Nanobody variants against a Desulfovibrionaceae helix-turn-helix transcriptional regulator

Target, the helix-turn-helix transcriptional regulator: MDTKTERLVKQNRPHSCKPSLEASAFADPHLILLNEKQAAAFLGLTDRTLQQRRYYSQPPAYIKLPGSNAVRYRLSELIAFVEAGEVPLE

Starting nanobody binder, numbered sequentially along its chain: QVQLQESGGGLVQPGSSLRLSCAASGFTSIIAIMAWVRQAPGKGPEWVSKILLRGGMTWYATSVKGRFSISRDNPSKTLYLQMNSLRPEDSAVYYCARWDISYRRKQGDYRGQGTQVTVSS

Predicted structure:
């Protein structure tokens, strides 16, 4: 335990990272769209596995782009899908 | 405690190459966006390149596309920026930034102290 409450010197602070210059510039994960190949890579699955899950109406949820058959996945949905499968370590 | 530490900056001539490194430690989330952000004196910050740590998707600012390459060494957790064909307008302090993304755990938004890149004849 540190018995001194002195602030860290400029070059060495608790959580030695500074806040980012603009957090919103990374974009909202709800707004980041991945195509099928990118989503498969994110999940560690194959394109075929994602195609099968869509066919059987299984998560993760996807979007069909207006006026197109193109499929996109929101990053927020993929994160939720991964975290739903997370095994707690206690 | 989390840490981001940039290195590899310097003074170089136009047309030179540099590789920046960012050592990352103490982070527990594996779902994050890491980025290089640069800021020249008297100017606002500019995103240079981003990488999604899971899945490896990358993005580049138009001004650097084709010249710069972002990468990450997963074992060492080190982020790199390979900068080729450097121009005077690339002169800036370059920051390593990280945004941890989670709906079940702490989210976080971090950057390092920066490393100076100066491109001058």
């Amino acid at each position: 335990m540190d018995t001194k409450t002195e602030r860290l010197v400029k070059q060495n602070r608790p959580h030695s990272c500074k806040p980012s210059l603009e957090a919103s510039a990374f974009a909202d994960p709800h707004l980041i769209l991945l195509n099928e190949k990118q989503a498969a890579a994110f999940l560690g699955l194959t394109d075929r596995t994602l195609q099968q899950r869509r066919y059987y109406s299984q998560p993760p949820a996807y979007i069909k782009l207006p006026g197109s058959n193109a499929v996109r996945y929101r990053l927020s949905e993929l994160i939720a899908f991964v975290e739903a499968g997370e095994v707690p370590l206690e | 405690q989390v840490q981001l530490q940039e290195s590899g900056g310097g003074l170089v001539q136009p047309g030179s190459s540099l590789r920046l490194s960012c050592a990352a430690s103490g982070f527990t989330s594996i779902i994050a966006i890491m980025a290089w952000v640069r800021q020249a004196p008297g100017k606002g910050p500019e995103w240079v390149s981003k990488i999604l740590l899971r899945g490896g998707m990358t993005w580049y600012a138009t001004s650097v596309k084709g010249r710069f390459s972002i990468s990450r060494d997963n074992p060492s957790k080190t982020l790199y920026l390979q900068m080729n064909s450097l121009r005077p307008e690339d002169s800036a302090v370059y920051y390593c930034a990280r945004w941890d993304i989670s709906y079940r755990r702490k989210q976080g938004d971090y950057r390092g102290q920066g490393t100076q890149v100066t491109v001058s004849s």

Every structure and binding outcome here comes from computer prediction, and none has been measured.

1. What happens when p.Asp109Val replaces an acidic residue in the binder's CDR3 with a small hydrophobic one? Result: The swap is predicted to be advantageous over the starting design and is carried forward. Asp109 only grazes target Lys18 and Ser20, and Val109 only grazes target Leu8. The binder repositions, its Ile31 trading target Phe42 for Glu83 and its Met57 leaving target Leu34. These contacts do not clearly explain the gain.

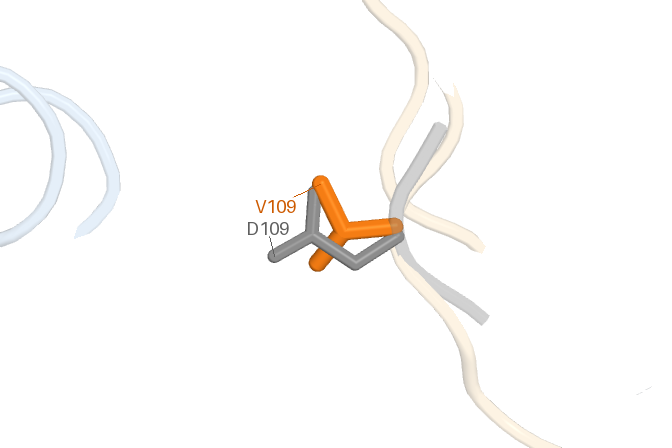
Close-up of p.Asp109Val with the old binder laid onto the new pose, the old side chain gray and the new one orange; target residues, otherwise blue, are too distant to be drawn. Dashes in these pictures mark polar contacts in a single prediction; only those that persist from model to model count as bonds in the text.

2. How does an aromatic ring fare in place of a CDR3 arginine, with p.Arg104Tyr? Result: Against the best design so far, this variant is predicted to be damaging. Tyrosine still lies against target Glu83, keeps its own backbone hydrogen bond to it and adds target Ala84. It lacks arginine's bond to the Glu83 backbone and salt bridge with target Glu86. Binder Tyr103 also comes off target Ser76 and Ile79, so the ring may unsettle the loop.

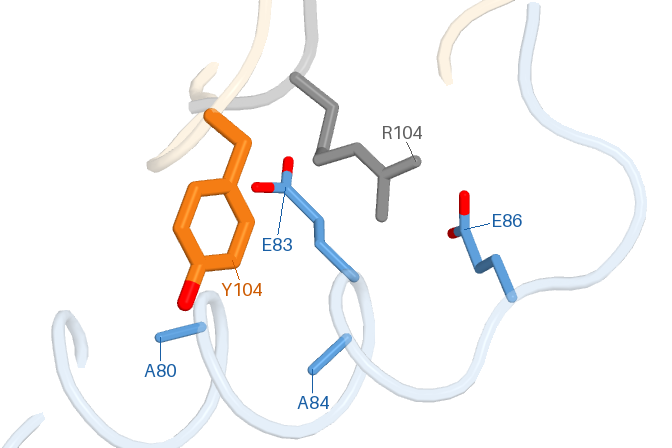
The p.Arg104Tyr swap beside target Ala80, Glu83, Ala84 and Glu86.

3. Does it matter where a CDR3 side chain branches, as in p.Ile101Leu? Result: Leucine is predicted to be advantageous, and it joins Val109 in the best design so far. It retains isoleucine's packing against target Pro29 and Ile79 and adds both packing and a backbone hydrogen bond with target His30. Binder Tyr103 also reaches His30, although binder Ile33 and Ala35 leave target Phe26. Since the two side chains are similarly hydrophobic, shape is the likelier cause.

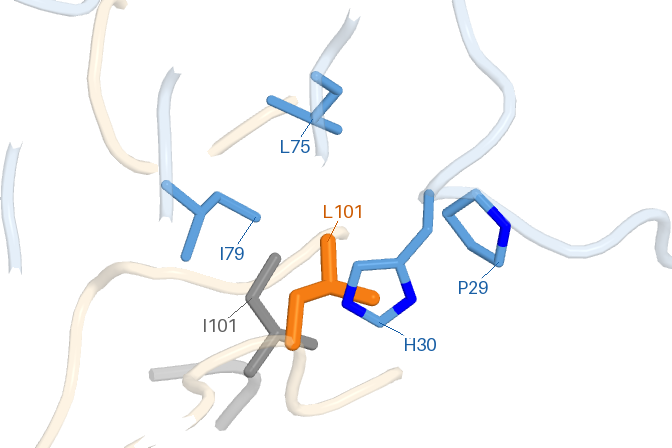
The p.Ile101Leu swap among target Pro29, His30, Leu75 and Ile79.

4. What follows when p.Tyr103Arg exchanges a CDR3 ring for a flexible, positively charged chain? Result: The change is predicted to be damaging, so tyrosine stays. Tyr103 rests against target His30, Ser76, Ile79 and Ala80, whereas arginine preserves only the backbone hydrogen bond to target Glu83. Binder Leu101 also loses its bond to His30. A broad ring probably covers this helix surface in a way that arginine does not.

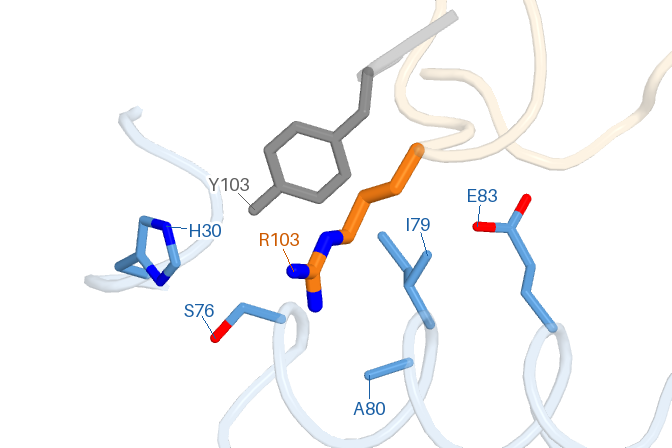
The p.Tyr103Arg swap with target His30, Ser76, Ile79, Ala80 and Glu83.

5. In the binder's CDR2, what is the effect of p.Arg54Phe? Result: This swap is predicted to be severely damaging. Arg54 lies against target Phe42 and Val82 and donates a hydrogen bond to the Phe42 backbone. Phenylalanine keeps only the packing with Phe42. Arginine seems to suit the site because it pairs a long nonpolar stem with a polar tip, while a phenyl ring has no comparable donor.

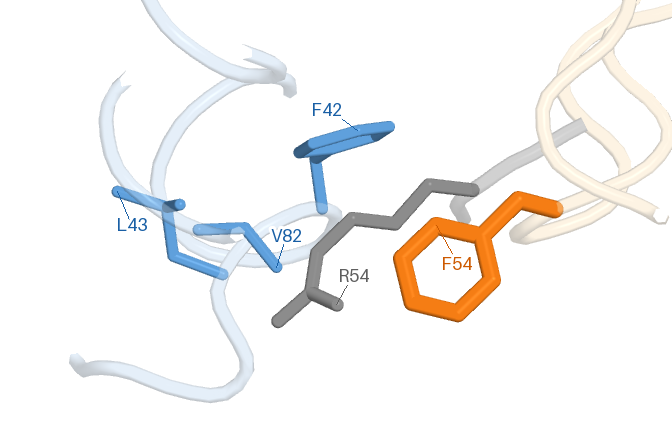
The p.Arg54Phe swap near target Phe42, Leu43 and Val82.

6. How does the binder respond to a larger CDR1 side chain, through p.Ile31Tyr? Result: The variant is predicted to be strongly damaging. Ile31 touches target Ile79 and Glu83; tyrosine keeps both, adds target Val82 and hydrogen-bonds to target Glu86. However, the binder moves, its Arg54 losing Val82, its Val37 losing target Phe26 and its Leu101 losing the bond to target His30. The ring may win its contacts at the expense of other residues.

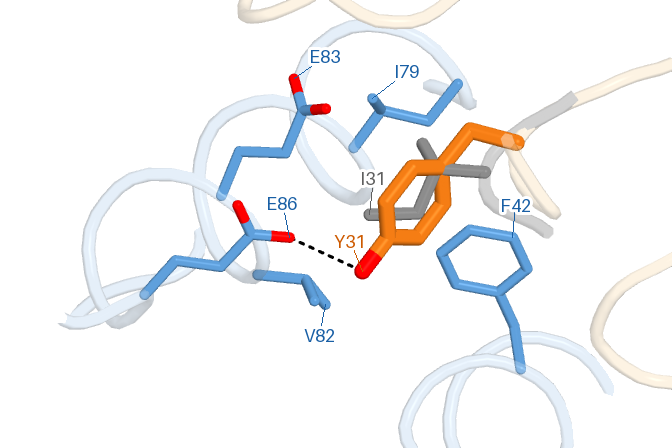
The p.Ile31Tyr swap with target Phe42, Ile79, Val82, Glu83 and Glu86.

7. What does p.Leu101His do by bringing a polar ring into CDR3? Result: Histidine is predicted to be highly damaging, and leucine is retained. The new residue hydrogen-bonds to the backbone of target Ala27 and still meets target Pro29, but it gives up leucine's contacts with target His30 and Ile79. The added bond apparently cannot make up for the lost hydrophobic fit.

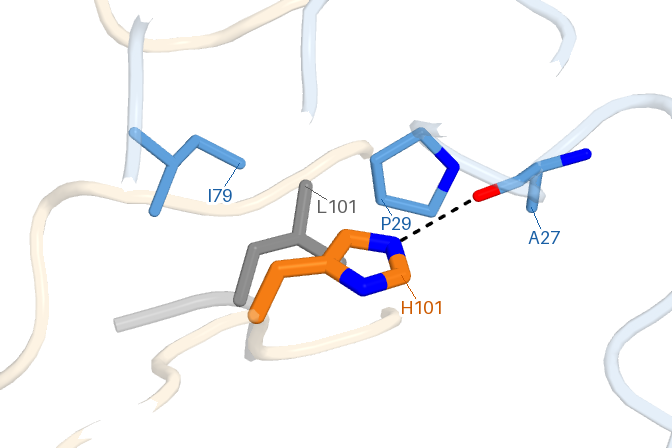
The p.Leu101His swap with target Ala27, Pro29 and Ile79, the old binder overlaid on the new pose.

8. What if p.Arg104Ala trims a CDR3 side chain to a methyl group? Result: The swap is predicted to be tolerated, with no clear change, and the best design so far keeps arginine. Alanine loses the packing against target Glu83 and the bond to that residue's backbone, yet its own backbone still hydrogen-bonds to Glu83. This suggests that the arginine side chain contributes little here.

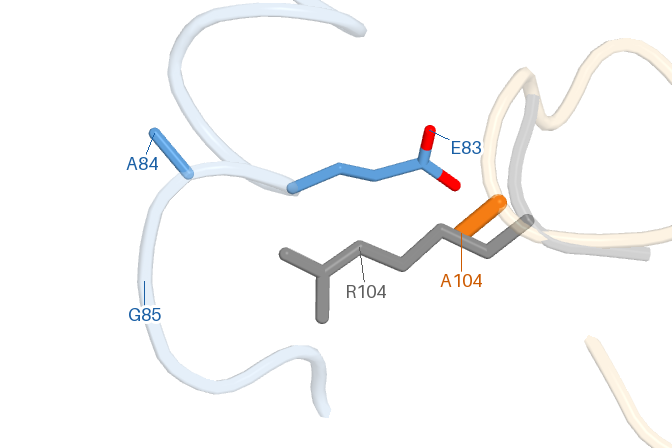
The p.Arg104Ala swap next to target Glu83, Ala84 and Gly85.

9. How does a positive charge in CDR1 fare, with p.Ile31Lys? Result: It is predicted to be very damaging. Lysine maintains isoleucine's contacts with target Ile79 and Glu83 and forms salt bridges with target Glu83 and Glu86. As the binder shifts, its Arg104 also pairs with Glu86, while its Val37 leaves target Phe26. The contacts alone do not explain so large a drop; one possibility is the cost of stripping water from charged groups.

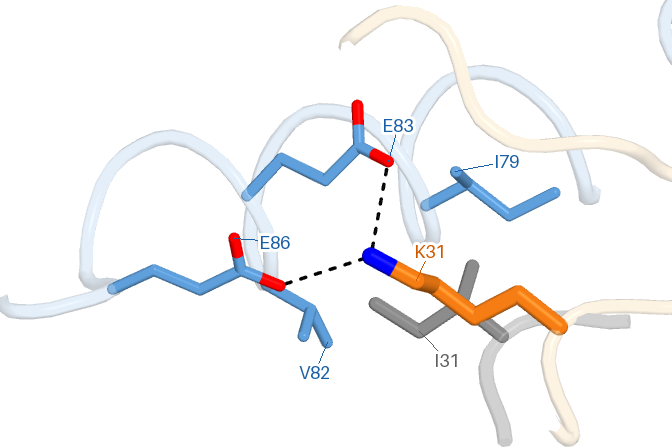
The p.Ile31Lys swap among target Ile79, Val82, Glu83 and Glu86.

10. What comes of p.Met57Ile, which puts a shorter, branched residue in CDR2? Result: This variant is predicted to be advantageous and becomes the best design so far, with Val109 and Leu101 still in place. Met57 touches target Gln38 and Phe42, while Ile57 touches only Gln38. In the adjusted pose, binder Ala35 regains target Phe26. A stiffer side chain or better overall seating may help, though the local contacts offer no clear reason.

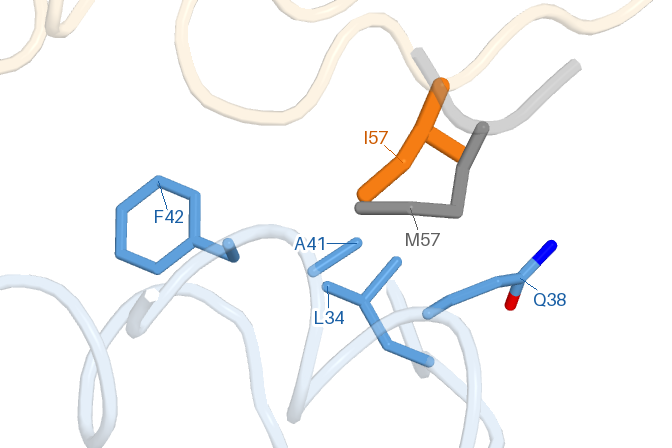
The p.Met57Ile swap beside target Leu34, Gln38, Ala41 and Phe42.

11. What happens when p.Ser102Arg makes a small polar CDR3 residue long and charged? Result: The swap is predicted to be severely damaging. Serine hydrogen-bonds to target Glu83, whereas arginine merely leans on it and forms no salt bridge despite the opposite charge. Binder Ile31, Trp47 and Tyr103 lose target Glu83, Phe26 and Ser76, respectively. The site probably has room for a compact hydrogen-bonding group and little more.

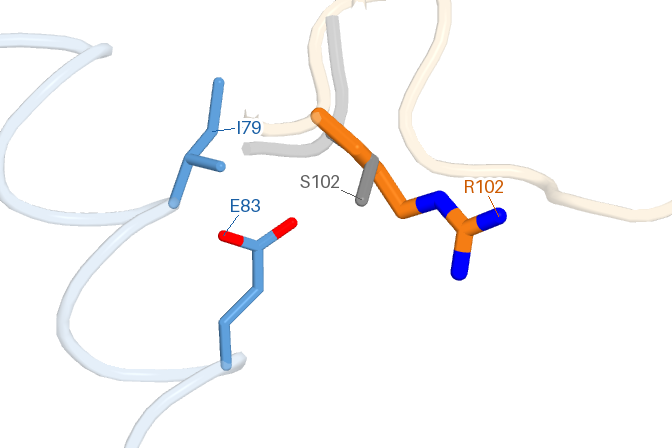
The p.Ser102Arg swap with target Ile79 and Glu83, the old binder laid onto the new pose.

12. With Leu101 and Ile57 now in the binder, how does the CDR3 swap p.Arg104Tyr fare? Result: Once again it is predicted to be damaging. Tyrosine holds target Glu83 through packing and its own backbone but lacks arginine's bond to the Glu83 backbone, and binder Ile31 moves from Glu83 to target Phe42. Alanine lacks the same bond without penalty, so the bulky ring is the more plausible problem.

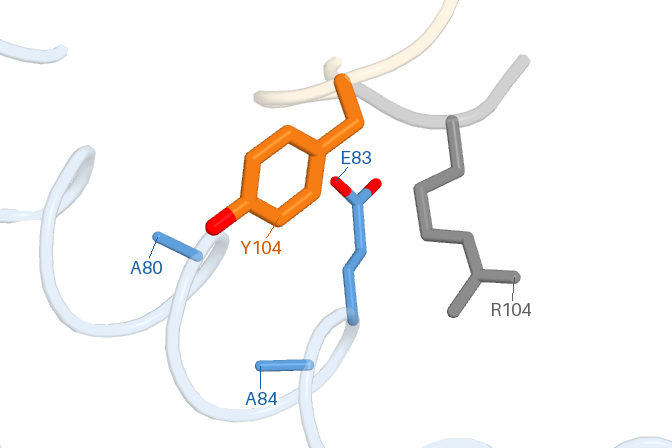
The p.Arg104Tyr swap with target Ala80, Glu83 and Ala84, the old binder superimposed on the new pose.

13. What is the effect of exchanging a large CDR3 aromatic for a charged residue, in p.Trp99Arg? Result: Arginine is predicted to be tolerated, but it brings no gain and is not kept. Trp99 contacts target Phe26 and Ala27, and Arg99 contacts target Phe26 and Pro29. Binder Ile33 meets Phe26 as binder Trp47 leaves it. The surface around this target ring appears able to rearrange at little cost.

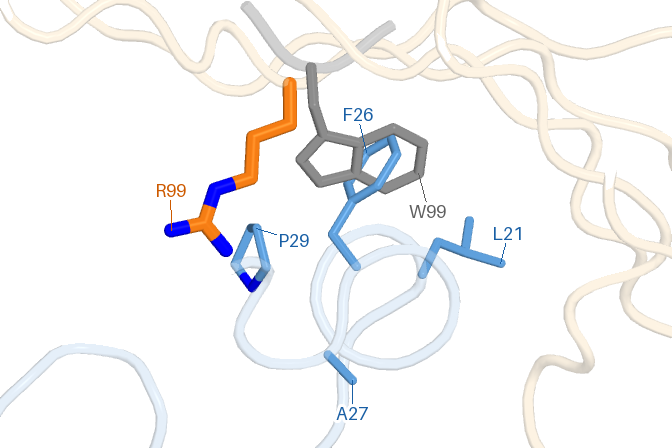
The p.Trp99Arg swap near target Leu21, Phe26, Ala27 and Pro29.

14. How does p.Tyr103Arg in CDR3 behave in a binder that carries Ile57? Result: Here too the swap is predicted to be damaging. Tyrosine's packing against target Ser76, Ile79 and Ala80 disappears, leaving the backbone hydrogen bond to target Glu83. Next door, binder Arg104 loses its own backbone bond to Glu83. The repeated outcome supports the idea that the ring helps seat the loop on the helix.

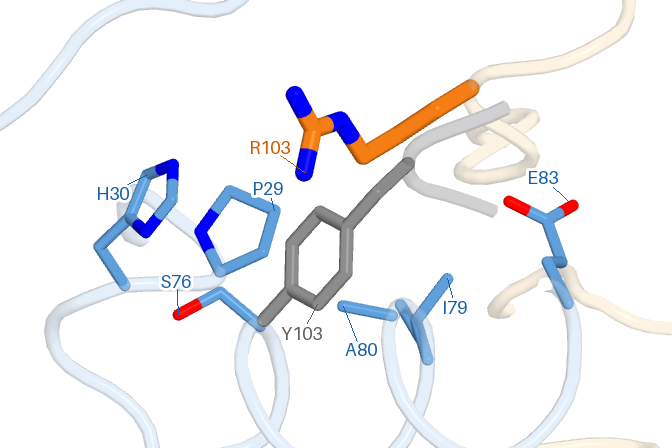
The p.Tyr103Arg swap among target Pro29, His30, Ser76, Ile79, Ala80 and Glu83.

15. What follows when p.Leu101Tyr turns an aliphatic CDR3 residue into an aromatic one? Result: Tyrosine is predicted to be damaging. It preserves the contacts leucine now makes, with target Pro29 and Ile79, adds target Leu75 and hydrogen-bonds to the backbone of target Ala27. Meanwhile binder Trp47 parts from target Phe26, and binder Trp59 from target Ile32. As with histidine, fitting a polar ring here may push the binder into a less favorable position.

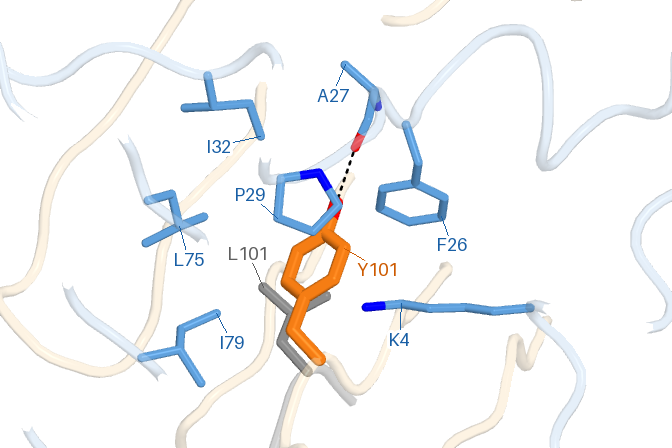
The p.Leu101Tyr swap with target residues including Ala27, Pro29, Leu75 and Ile79.

16. What if p.Ile33Ala shortens a hydrophobic side chain in CDR1? Result: The variant is predicted to be strongly damaging. Ile33 only brushes target Ala27, Ile32 and Leu75, and alanine makes no lasting contact, while binder Leu52 picks up target Leu34. Such light contacts do not account for the size of the effect. Isoleucine may fill space at the interface or support the neighboring binder loops.

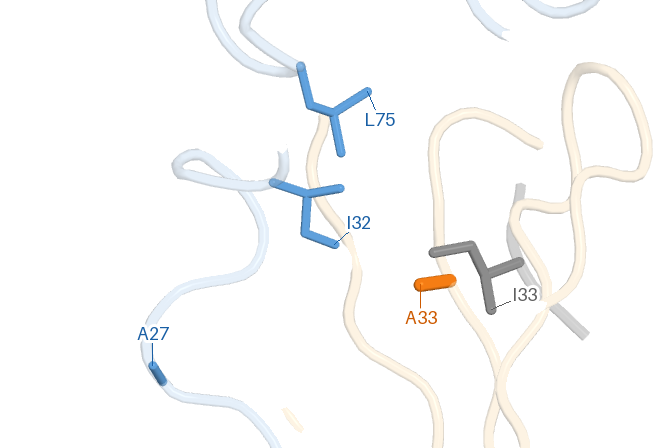
The p.Ile33Ala swap beside target Ala27, Ile32 and Leu75.

17. How does a much smaller residue serve in CDR3, with p.Trp99Thr? Result: The swap is predicted to be tolerated, about level with the best design so far, which keeps tryptophan. Threonine stays against target Phe26 and loses target Ala27. Binder Ile33 and Ala97 close on Phe26 as binder Trp47 withdraws, and binder Lys50 bonds to the backbone of target Ala25. As with arginine here, the surrounding residues seem to compensate.

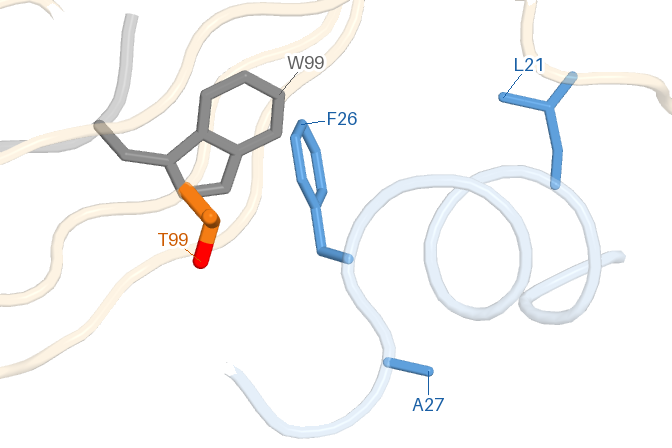
The p.Trp99Thr swap next to target Leu21, Phe26 and Ala27.

18. What does p.Tyr103Pro do by constraining the CDR3 backbone? Result: Proline is predicted to be damaging. It touches target Ile79 and Glu83 but loses tyrosine's reach to target Ser76 and Ala80. The backbone hydrogen bond to Glu83 also goes, consistent with proline having no amide hydrogen. Because arginine keeps that bond and still does worse than tyrosine, reduced coverage of the helix is the likely common cause.

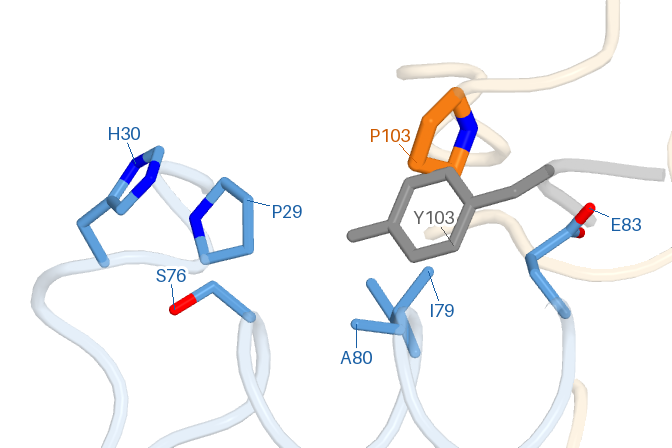
The p.Tyr103Pro swap with target Pro29, His30, Ser76, Ile79, Ala80 and Glu83.

19. What is the effect of p.Ile31Lys in CDR1 once the binder has Ile57? Result: Lysine is again predicted to be severely damaging. It forms salt bridges with target Glu83 and Glu86, this time without isoleucine's packing against target Ile79 and Glu83. Binder Tyr103 lifts off target Ser76 and Ile79, and binder Trp47 off target Phe26. Together with the tyrosine variant, this points to a preference for a compact nonpolar residue.

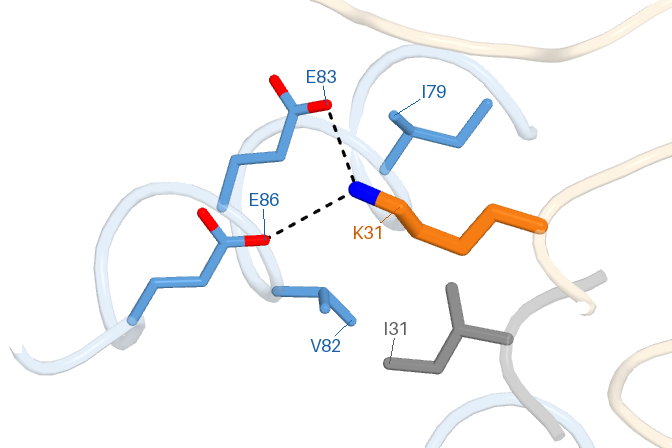
The p.Ile31Lys swap beside target Ile79, Val82, Glu83 and Glu86.

The best design overall is variant 10, which combines p.Asp109Val, p.Ile101Leu and p.Met57Ile. It is predicted to be far better than the starting design, and its interface is modelled with confidence.

Final nanobody sequence: QVQLQESGGGLVQPGSSLRLSCAASGFTSIIAIMAWVRQAPGKGPEWVSKILLRGGITWYATSVKGRFSISRDNPSKTLYLQMNSLRPEDSAVYYCARWDLSYRRKQGVYRGQGTQVTVSS

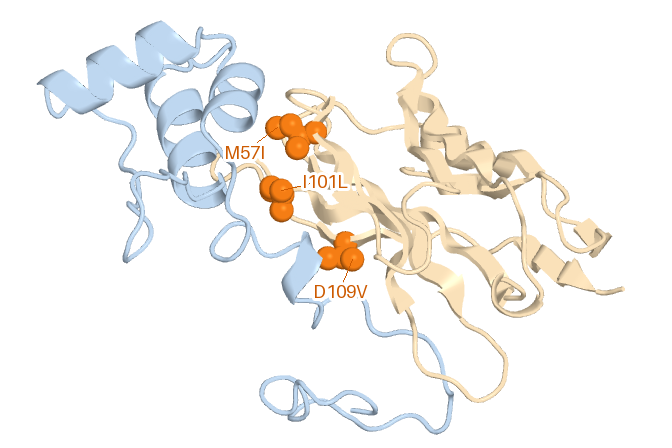
The whole final complex, with the target pale blue, the binder pale orange and the side chains that differ from the start shown as orange spheres.

Against this target, the predictions favor close nonpolar packing around target Ile79, bordered by hydrogen bonds to target Glu83. On the binder, that means isoleucine at 31, leucine at 101, a small hydrogen-bonding serine at 102 and a tyrosine ring at 103. The backbones of binder residues 103 and 104 also hold Glu83. Binder Arg105, which no variant tests, forms salt bridges with target Glu83 and Glu86.

Near target Gln38 and Phe42, the predictions favor binder Arg54, which both packs and hydrogen-bonds, and isoleucine over methionine at binder position 57. Target Phe26 is surrounded by binder Ala35, Trp47, Lys50 and Trp99, with position 99 also accepting arginine or threonine. Isoleucine over alanine at binder position 33 and valine over aspartate at 109 are preferred even though neither makes much direct contact.

The binder changes that the predictions disfavor are lysine or tyrosine at 31, alanine at 33, phenylalanine at 54, polar rings at 101, arginine at 102, arginine or proline at 103, and tyrosine at 104. In these models, an extra salt bridge or hydrogen bond appears to count for less than a side chain whose size and shape leave the surrounding packing intact.